# Reshaping a minibinder for an Ideonella NTF2 family protein

The binder covers a mixed surface on a nuclear transport factor 2 family protein from unclassified Ideonella: a partly hydrophobic helix, the loop of mostly small residues that follows it, and neighbouring strands.

Target sequence: MTAGLSLASLPRRFARPLLAACMACLPALAAAATTEEELRAVEDQRQEAIRIQDFATLGRIYAPEFVAVDGSGQVIDRSQLFQVFAKGGSAQKFSTDEIRVLDLGETAVFIGRLVARAPTGVITYSARFSHVFVRRDGHWLCVSGQSTTIPEP

Starting binder, 91 residues: MSEEEKKEVKDWVKAREIIEEEGASPADPEAVRRALERLKRAFPDASDEELKEFFLDVIEGILLYMVAMGQISKEEARRRLEEIRRKARGQ

Nothing is measured here: a model predicts each structure and judges each outcome from the interface.

Initially, Arg16 and Glu20 on binder helix 1 meet the target between Lys87 and Ala91. On binder helix 3, Tyr65 and Ala68 touch target Val84, while the binder's Met69 and loop residue Gln71 rest on target Tyr125. Each variant adds two binder mutations to the incumbent, the best design so far, so its outcome belongs to the pair.

## p.Ala68Phe + p.Gln71Arg

Problem: What follows from an aromatic ring on helix 3 and arginine in the next loop?

Solution: The modelled interface improves, and both mutations are kept. Alanine packed only against target Val84; phenylalanine also reaches Asp70, Ile76, Leu81 and Phe85, plausibly filling a largely hydrophobic hollow. The backbone hydrogen bond to target Gly71 persists. Arginine, like glutamine, lies against target Tyr125.

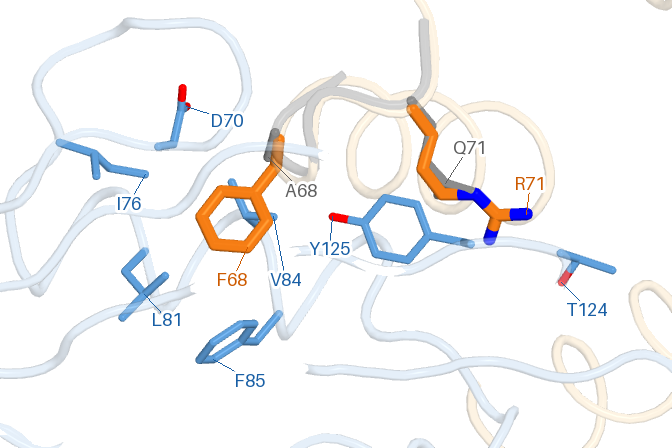
p.Ala68Phe + p.Gln71Arg near target Ile76, Leu81, Phe85 and Tyr125, with old side chains gray, new ones orange and target residues blue. Dashes in these pictures mark polar contacts in a single prediction; the discussion ignores those that don't recur across predictions.

## p.Glu20Arg + p.Phe68Asp

Problem: How does a charge reversal on helix 1 fare alongside aspartate at binder position 68?

Solution: Predicted affinity is far lower. Glutamate had hydrogen-bonded to target Ser90 and the Gln92 backbone, but now the model cannot place the binder reliably. Burying aspartate where phenylalanine sat would probably be costly.

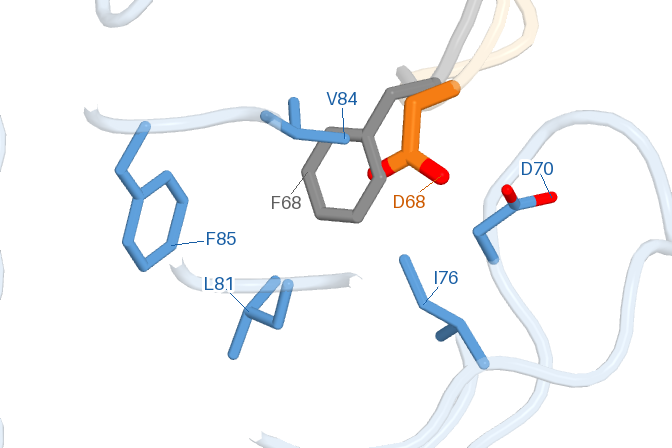
p.Phe68Asp overlaid on the incumbent's pose, beside target Asp70, Leu81 and Phe85.

## p.Val13Thr + p.Met69Trp

Problem: What do a hydroxyl on helix 1 and a bulky indole on helix 3 bring?

Solution: The variant ranks far worse. Threonine gives up valine's contacts with target Ile52 and Gln53. Tryptophan reaches target Leu114, Ala127, Phe129 and Ser147, but loses methionine's contact with Phe94, and binder Phe68 leaves target Phe85. The bulk may disturb neighbouring packing.

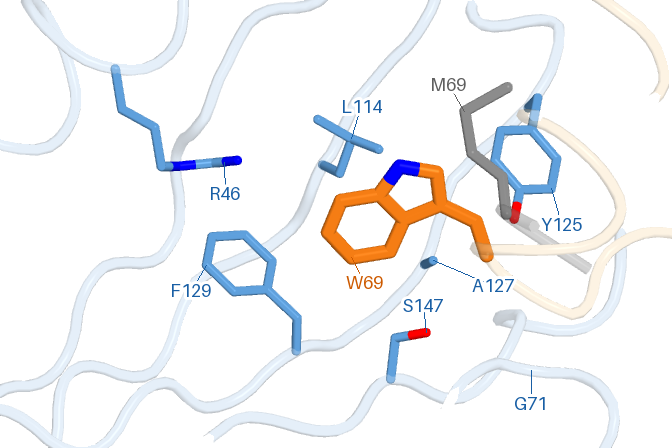
p.Met69Trp with target Leu114, Tyr125 and Phe129.

## p.Arg16Tyr + p.Met69Phe

Problem: How do aromatic rings at binder positions 16 and 69 compare?

Solution: By the model, binding is far less likely. Arginine had hydrogen-bonded to the target's Gly89 backbone, and methionine had touched target Phe94 and Tyr125. No dependable arrangement emerges, so new contacts cannot explain the result.

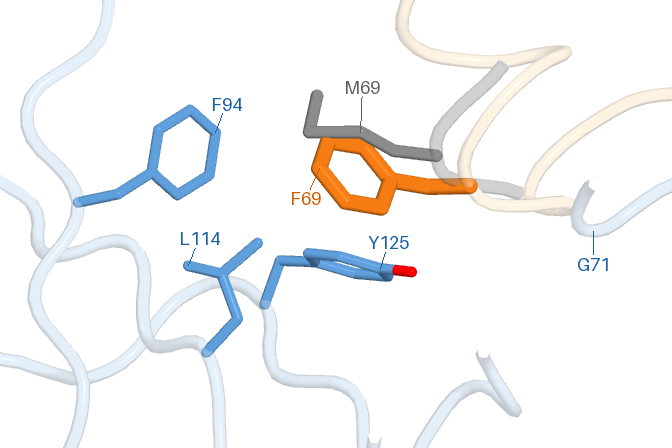
p.Met69Phe with target Phe94, Leu114 and Tyr125.

## p.Arg16Met + p.Arg71Pro

Problem: What if these two arginines, on helix 1 and in the loop, become nonpolar?

Solution: The modelled interface deteriorates sharply, leaving the binder's placement uncertain. Methionine cannot reproduce arginine's hydrogen bond to target Gly89, and proline may constrain the loop that lay against target Tyr125.

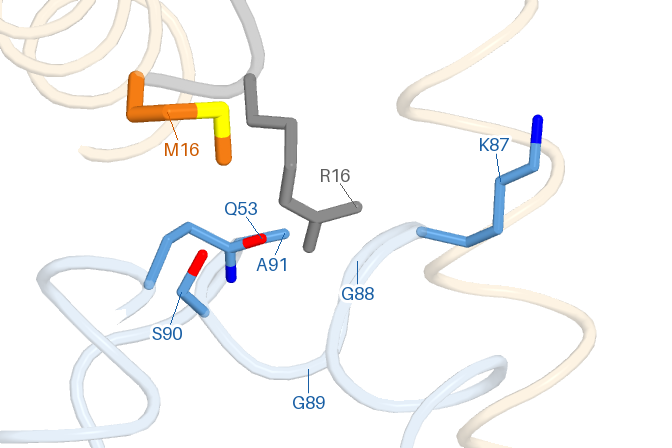
p.Arg16Met beside target Lys87 through Ala91.

## p.Arg16Lys + p.Leu64Asp

Problem: What comes of a different cation on helix 1 and an acid on helix 3?

Solution: Predicted affinity is higher, making this the incumbent. Lysine preserves the hydrogen bond to the target's Gly89 backbone, while packing shifts from Gly89 and Ser90 to Gly88 and Gly89. A cation plausibly suits the carbonyls exposed at this helix end. Leucine only grazed target Lys87, and aspartate finds no lasting partner.

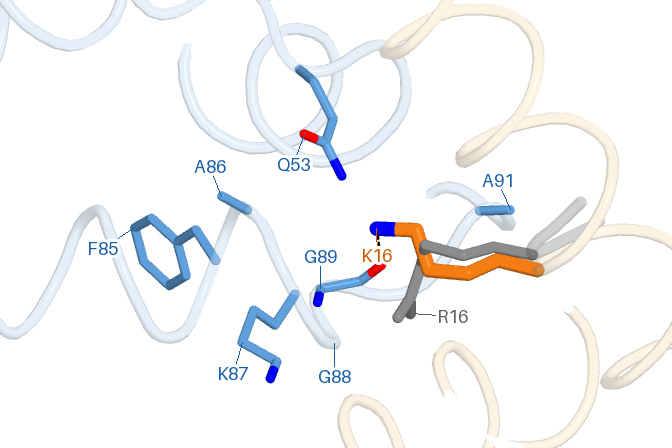
p.Arg16Lys with target Lys87, Gly88 and Gly89.

## p.Glu20Lys + p.Arg71Trp

Problem: How does lysine on helix 1 combine with tryptophan in the loop?

Solution: The pair ranks far worse. Lysine merely brushes target Ser90, forfeiting glutamate's hydrogen bonds to that serine and the Ala91 and Gln92 backbone. Tryptophan adds contact with target Phe94 and a hydrogen bond to Tyr125, but binder Met69 loses its backbone bond to target Thr149.

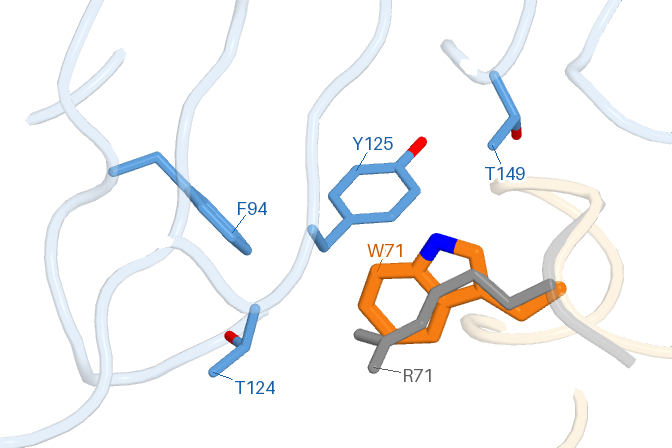
p.Arg71Trp with target Phe94, Tyr125 and Thr149.

## p.Trp12Arg + p.Tyr65Phe

Problem: What happens when helix 1 gains an arginine and helix 3 sheds a hydroxyl?

Solution: The design is more likely to bind, by the model, and both mutations carry forward. Arginine retains tryptophan's hydrogen bonds to the target's Ala86 and Lys87 backbone; phenylalanine, like tyrosine, covers target Val84, Phe85, Gly88 and Gly89. Binder Lys16 adds a bond to target Ala86, but such similar contacts explain little.

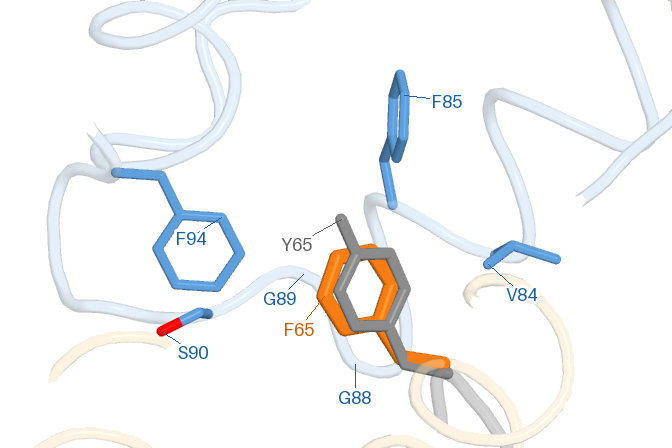
p.Tyr65Phe with target Val84, Phe85, Gly88 and Gly89.

## p.Phe68Leu + p.Met69Asp

Problem: How do adjacent leucine and aspartate suit the end of helix 3?

Solution: Predicted affinity is much lower. Leucine keeps target Leu81 and Val84 but misses Asp70, Ile76 and Phe85. Aspartate hydrogen-bonds to target Tyr125, while methionine's backbone bond to target Thr149 disappears. An underfilled hollow and a partly buried charge are plausible costs.

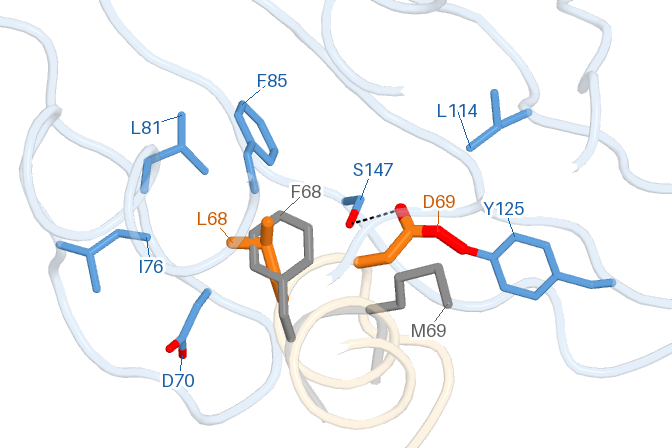
p.Phe68Leu + p.Met69Asp with target Ile76, Leu81, Phe85 and Tyr125.

## p.Gly61Leu + p.Arg71Asn

Problem: What if a helix 3 glycine becomes leucine and the loop arginine becomes asparagine?

Solution: The modelled interface deteriorates greatly. Glycine scarcely met the target; leucine contacts its Lys87 and Gly89, while binder Phe65 trades target Phe85 and Gly88 for Ser90. Added bulk may displace the helix. Asparagine keeps target Tyr125 and adds a backbone bond to Thr149.

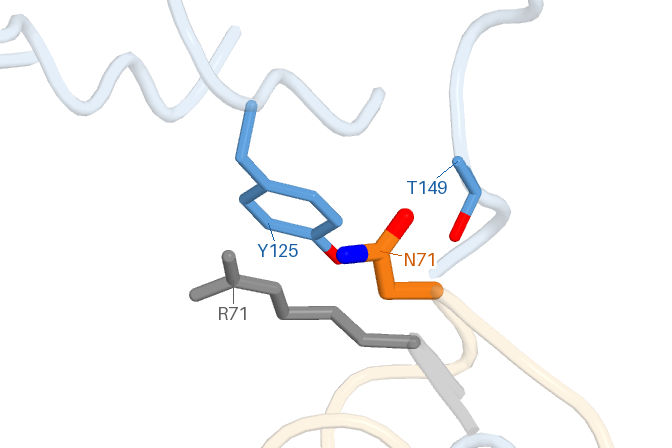
p.Arg71Asn with target Tyr125 and Thr149.

## p.Val9Leu + p.Val13Gln

Problem: What results when two helix 1 valines give way to longer side chains?

Solution: The variant ranks better and becomes the incumbent. Both valines touched target Gln53. Leucine instead reaches target Phe55 and Ala86, while glutamine keeps Gln53, adds Ala91 and hydrogen-bonds to the target backbone at Arg51, Gly89 and Ser90. Binder Lys16 gains a bond to the target's Phe85 backbone. Longer reach seems to serve both nonpolar and polar partners.

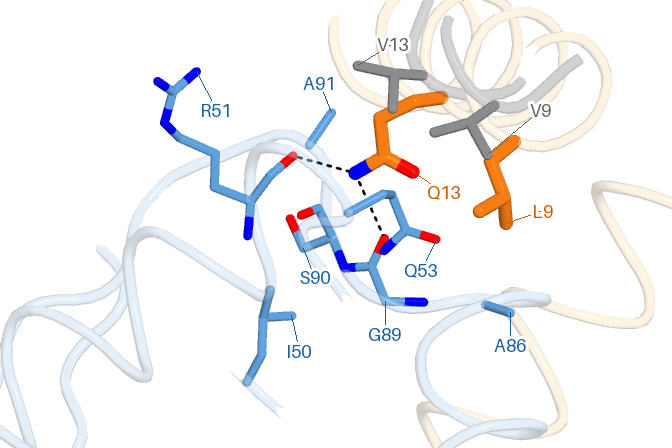
p.Val9Leu + p.Val13Gln with target Arg51, Gln53, Ala86 and Ser90.

## p.Glu20Met + p.Gly61His

Problem: How does methionine on helix 1 fare with histidine on helix 3?

Solution: Binding becomes much less likely, by the model. Methionine touches target Gln92 but cannot replace glutamate's hydrogen bonds to Ser90 and Ala91. Histidine, like glycine, hardly engages the target, and binder Leu9 loses target Phe55 and Ala86.

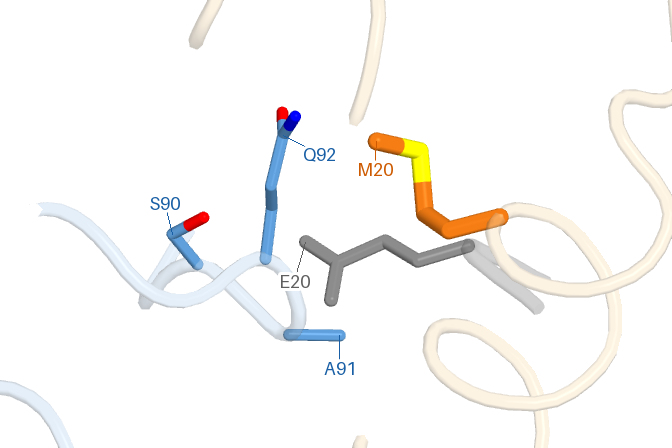
p.Glu20Met with target Ser90, Ala91 and Gln92.

## p.Lys16Tyr + p.Arg71Thr

Problem: What if hydroxyl-bearing residues replace cations on helix 1 and in the loop?

Solution: Predicted affinity is far lower. Lysine bonded to the target backbone at Phe85, Ala86 and Gly89; tyrosine bonds at Lys87 instead, probably capping the helix less well. Threonine loses arginine's contact with target Tyr125 and only skims Thr149.

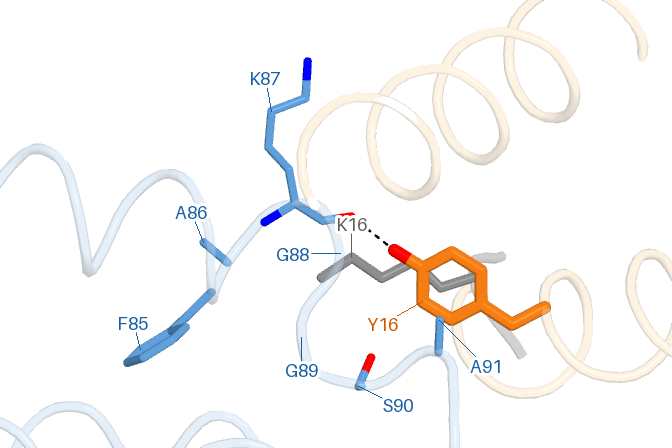
p.Lys16Tyr beside target Phe85 through Ala91.

## p.Glu17Ser + p.Glu20His

Problem: What follows when two helix 1 glutamates become serine and histidine?

Solution: The design ranks far worse. Binder position 17 stays marginal beside target Ala91. Histidine hydrogen-bonds to target Gln92 rather than Ser90 and Ala91, while binder Gln13 and Lys16 lose bonds to target Gly89 and Phe85, respectively. The polar contacts here may depend on one another.

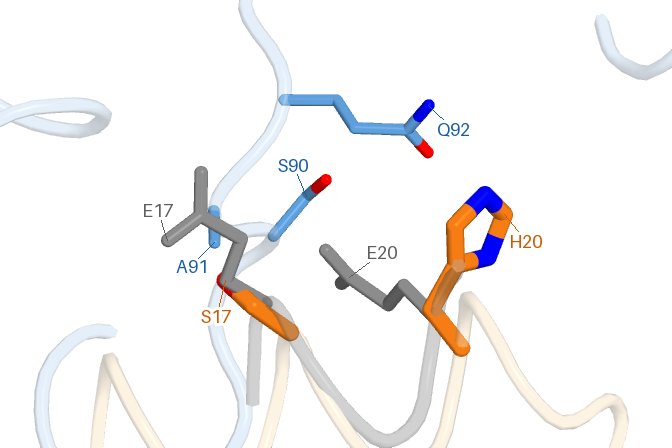
p.Glu17Ser + p.Glu20His with target Ser90, Ala91 and Gln92.

## p.Lys16Glu + p.Lys74Tyr

Problem: How does a helix 1 charge reversal combine with tyrosine on helix 4?

Solution: The modelled interface deteriorates severely. Glutamate bonds to target Ser90 and Ala91, abandoning lysine's backbone partners, and binder Glu20 loses its bond to target Ser90. The helix-end carbonyls plausibly repel an acid. Binder position 74 has no stable target contact before or after.

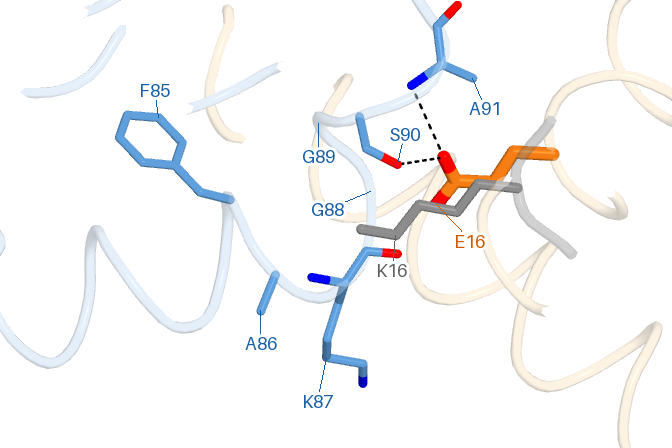
p.Lys16Glu beside target Phe85 through Ala91.

## p.Phe68Leu + p.Met69Asp

Problem: How does this helix 3 pair fare now that the binder carries Leu9 and Gln13?

Solution: It again ranks far worse. Leucine touches target Asp70 this time, yet still misses Ile76 and Phe85. Aspartate retains the backbone bond to target Thr149 but loses methionine's packing against Tyr125. Reduced nonpolar contact could explain both results.

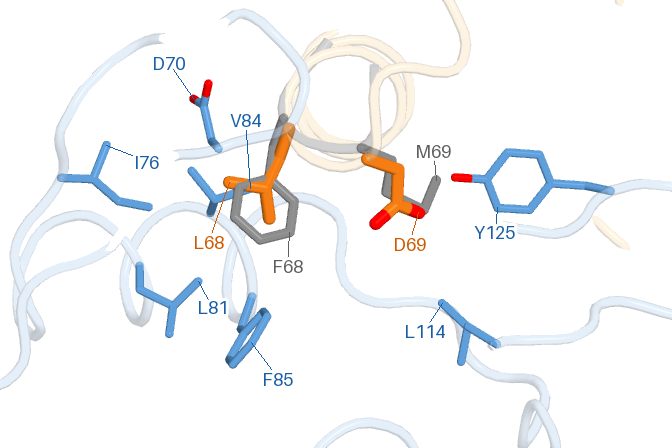
p.Phe68Leu + p.Met69Asp with target Asp70, Ile76, Phe85 and Tyr125.

## p.Glu20Ser + p.Gly61Gln

Problem: What comes of a shorter side chain on helix 1 and a longer one on helix 3?

Solution: Predicted affinity is much lower. Serine, apparently too short, loses glutamate's hold on target Ser90 and Ala91. Glutamine adds a hydrogen bond to the target's Lys87 backbone, but binder Leu9 separates from target Phe55 and Ala86.

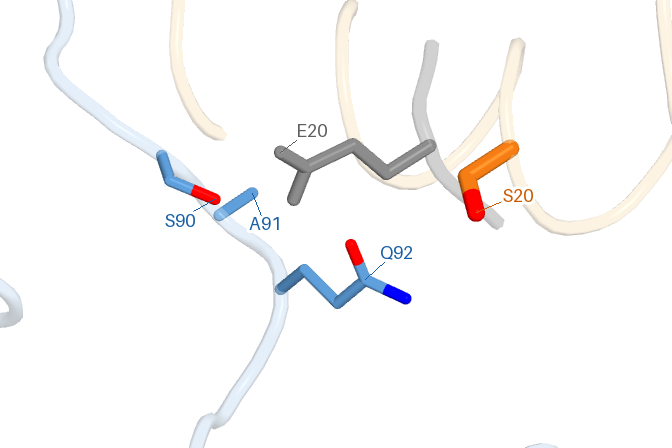
p.Glu20Ser with target Ser90, Ala91 and Gln92.

## p.Leu9Val + p.Phe68Ala

Problem: What if binder positions 9 and 68 return to their starting residues?

Solution: The variant ranks worse. Valine retreats from target Phe55 and Ala86 to Gln53. Alanine keeps target Asp70 and the Gly71 backbone bond but loses Ile76, Leu81, Val84 and Phe85. Both changes presumably bury less hydrophobic surface.

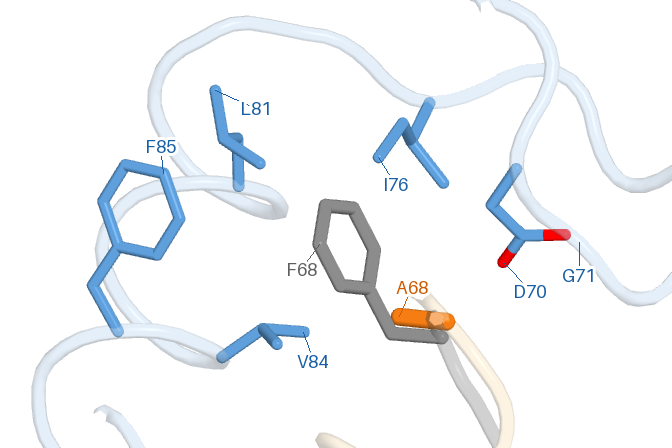
p.Phe68Ala with target Asp70, Gly71, Ile76 and Phe85.

## The resulting design

The best design carries p.Val9Leu + p.Trp12Arg + p.Val13Gln + p.Arg16Lys + p.Leu64Asp + p.Tyr65Phe + p.Ala68Phe + p.Gln71Arg. It ranks far better than the start, with a confidently predicted interface.

Final sequence: MSEEEKKELKDRQKAKEIIEEEGASPADPEAVRRALERLKRAFPDASDEELKEFFLDVIEGILDFMVFMGRISKEEARRRLEEIRRKARGQ

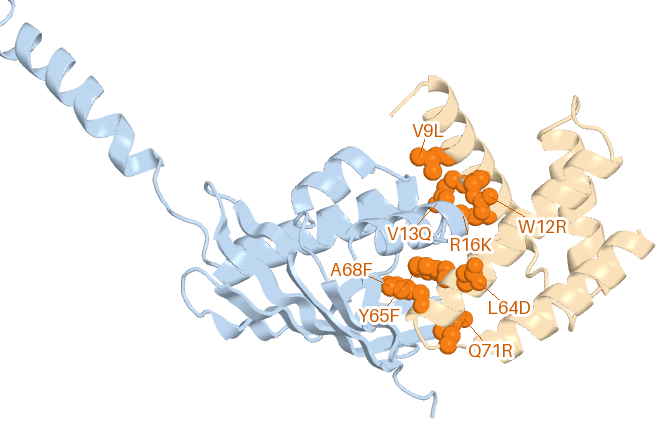
The final complex, with the target pale blue, the binder pale orange and side chains that differ from the start as orange spheres.

## What this target wants

Because mutations come in pairs, preferences at single positions are inferences.

On binder helix 3, the predictions favor nonpolar packing: Phe68 among target Ile76, Leu81, Val84 and Phe85, binder Phe65 over the target helix, and flexible binder Met69 against target Tyr125, which the binder's Arg71 also touches. Backbone hydrogen bonds link this region to target Gly71 and Thr149.

On binder helix 1, they favor a hydrophobic Leu9 beside target Phe55, then long polar side chains that engage exposed backbone. The binder's cationic Arg12 and Lys16 meet the target's helix end, its Gln13 bridges target Arg51 and the Gly89 loop, and its Glu20 bonds to target Ser90 and Ala91.

The predictions disfavor variants that remove the binder's cation at 16, replace its Glu20, shrink Phe68, enlarge Gly61, put a ring or acid at 69, or exchange Arg71 for proline, tryptophan, asparagine or threonine. Several of these gain new contacts, so judge each addition alongside the packing and hydrogen bonds lost elsewhere.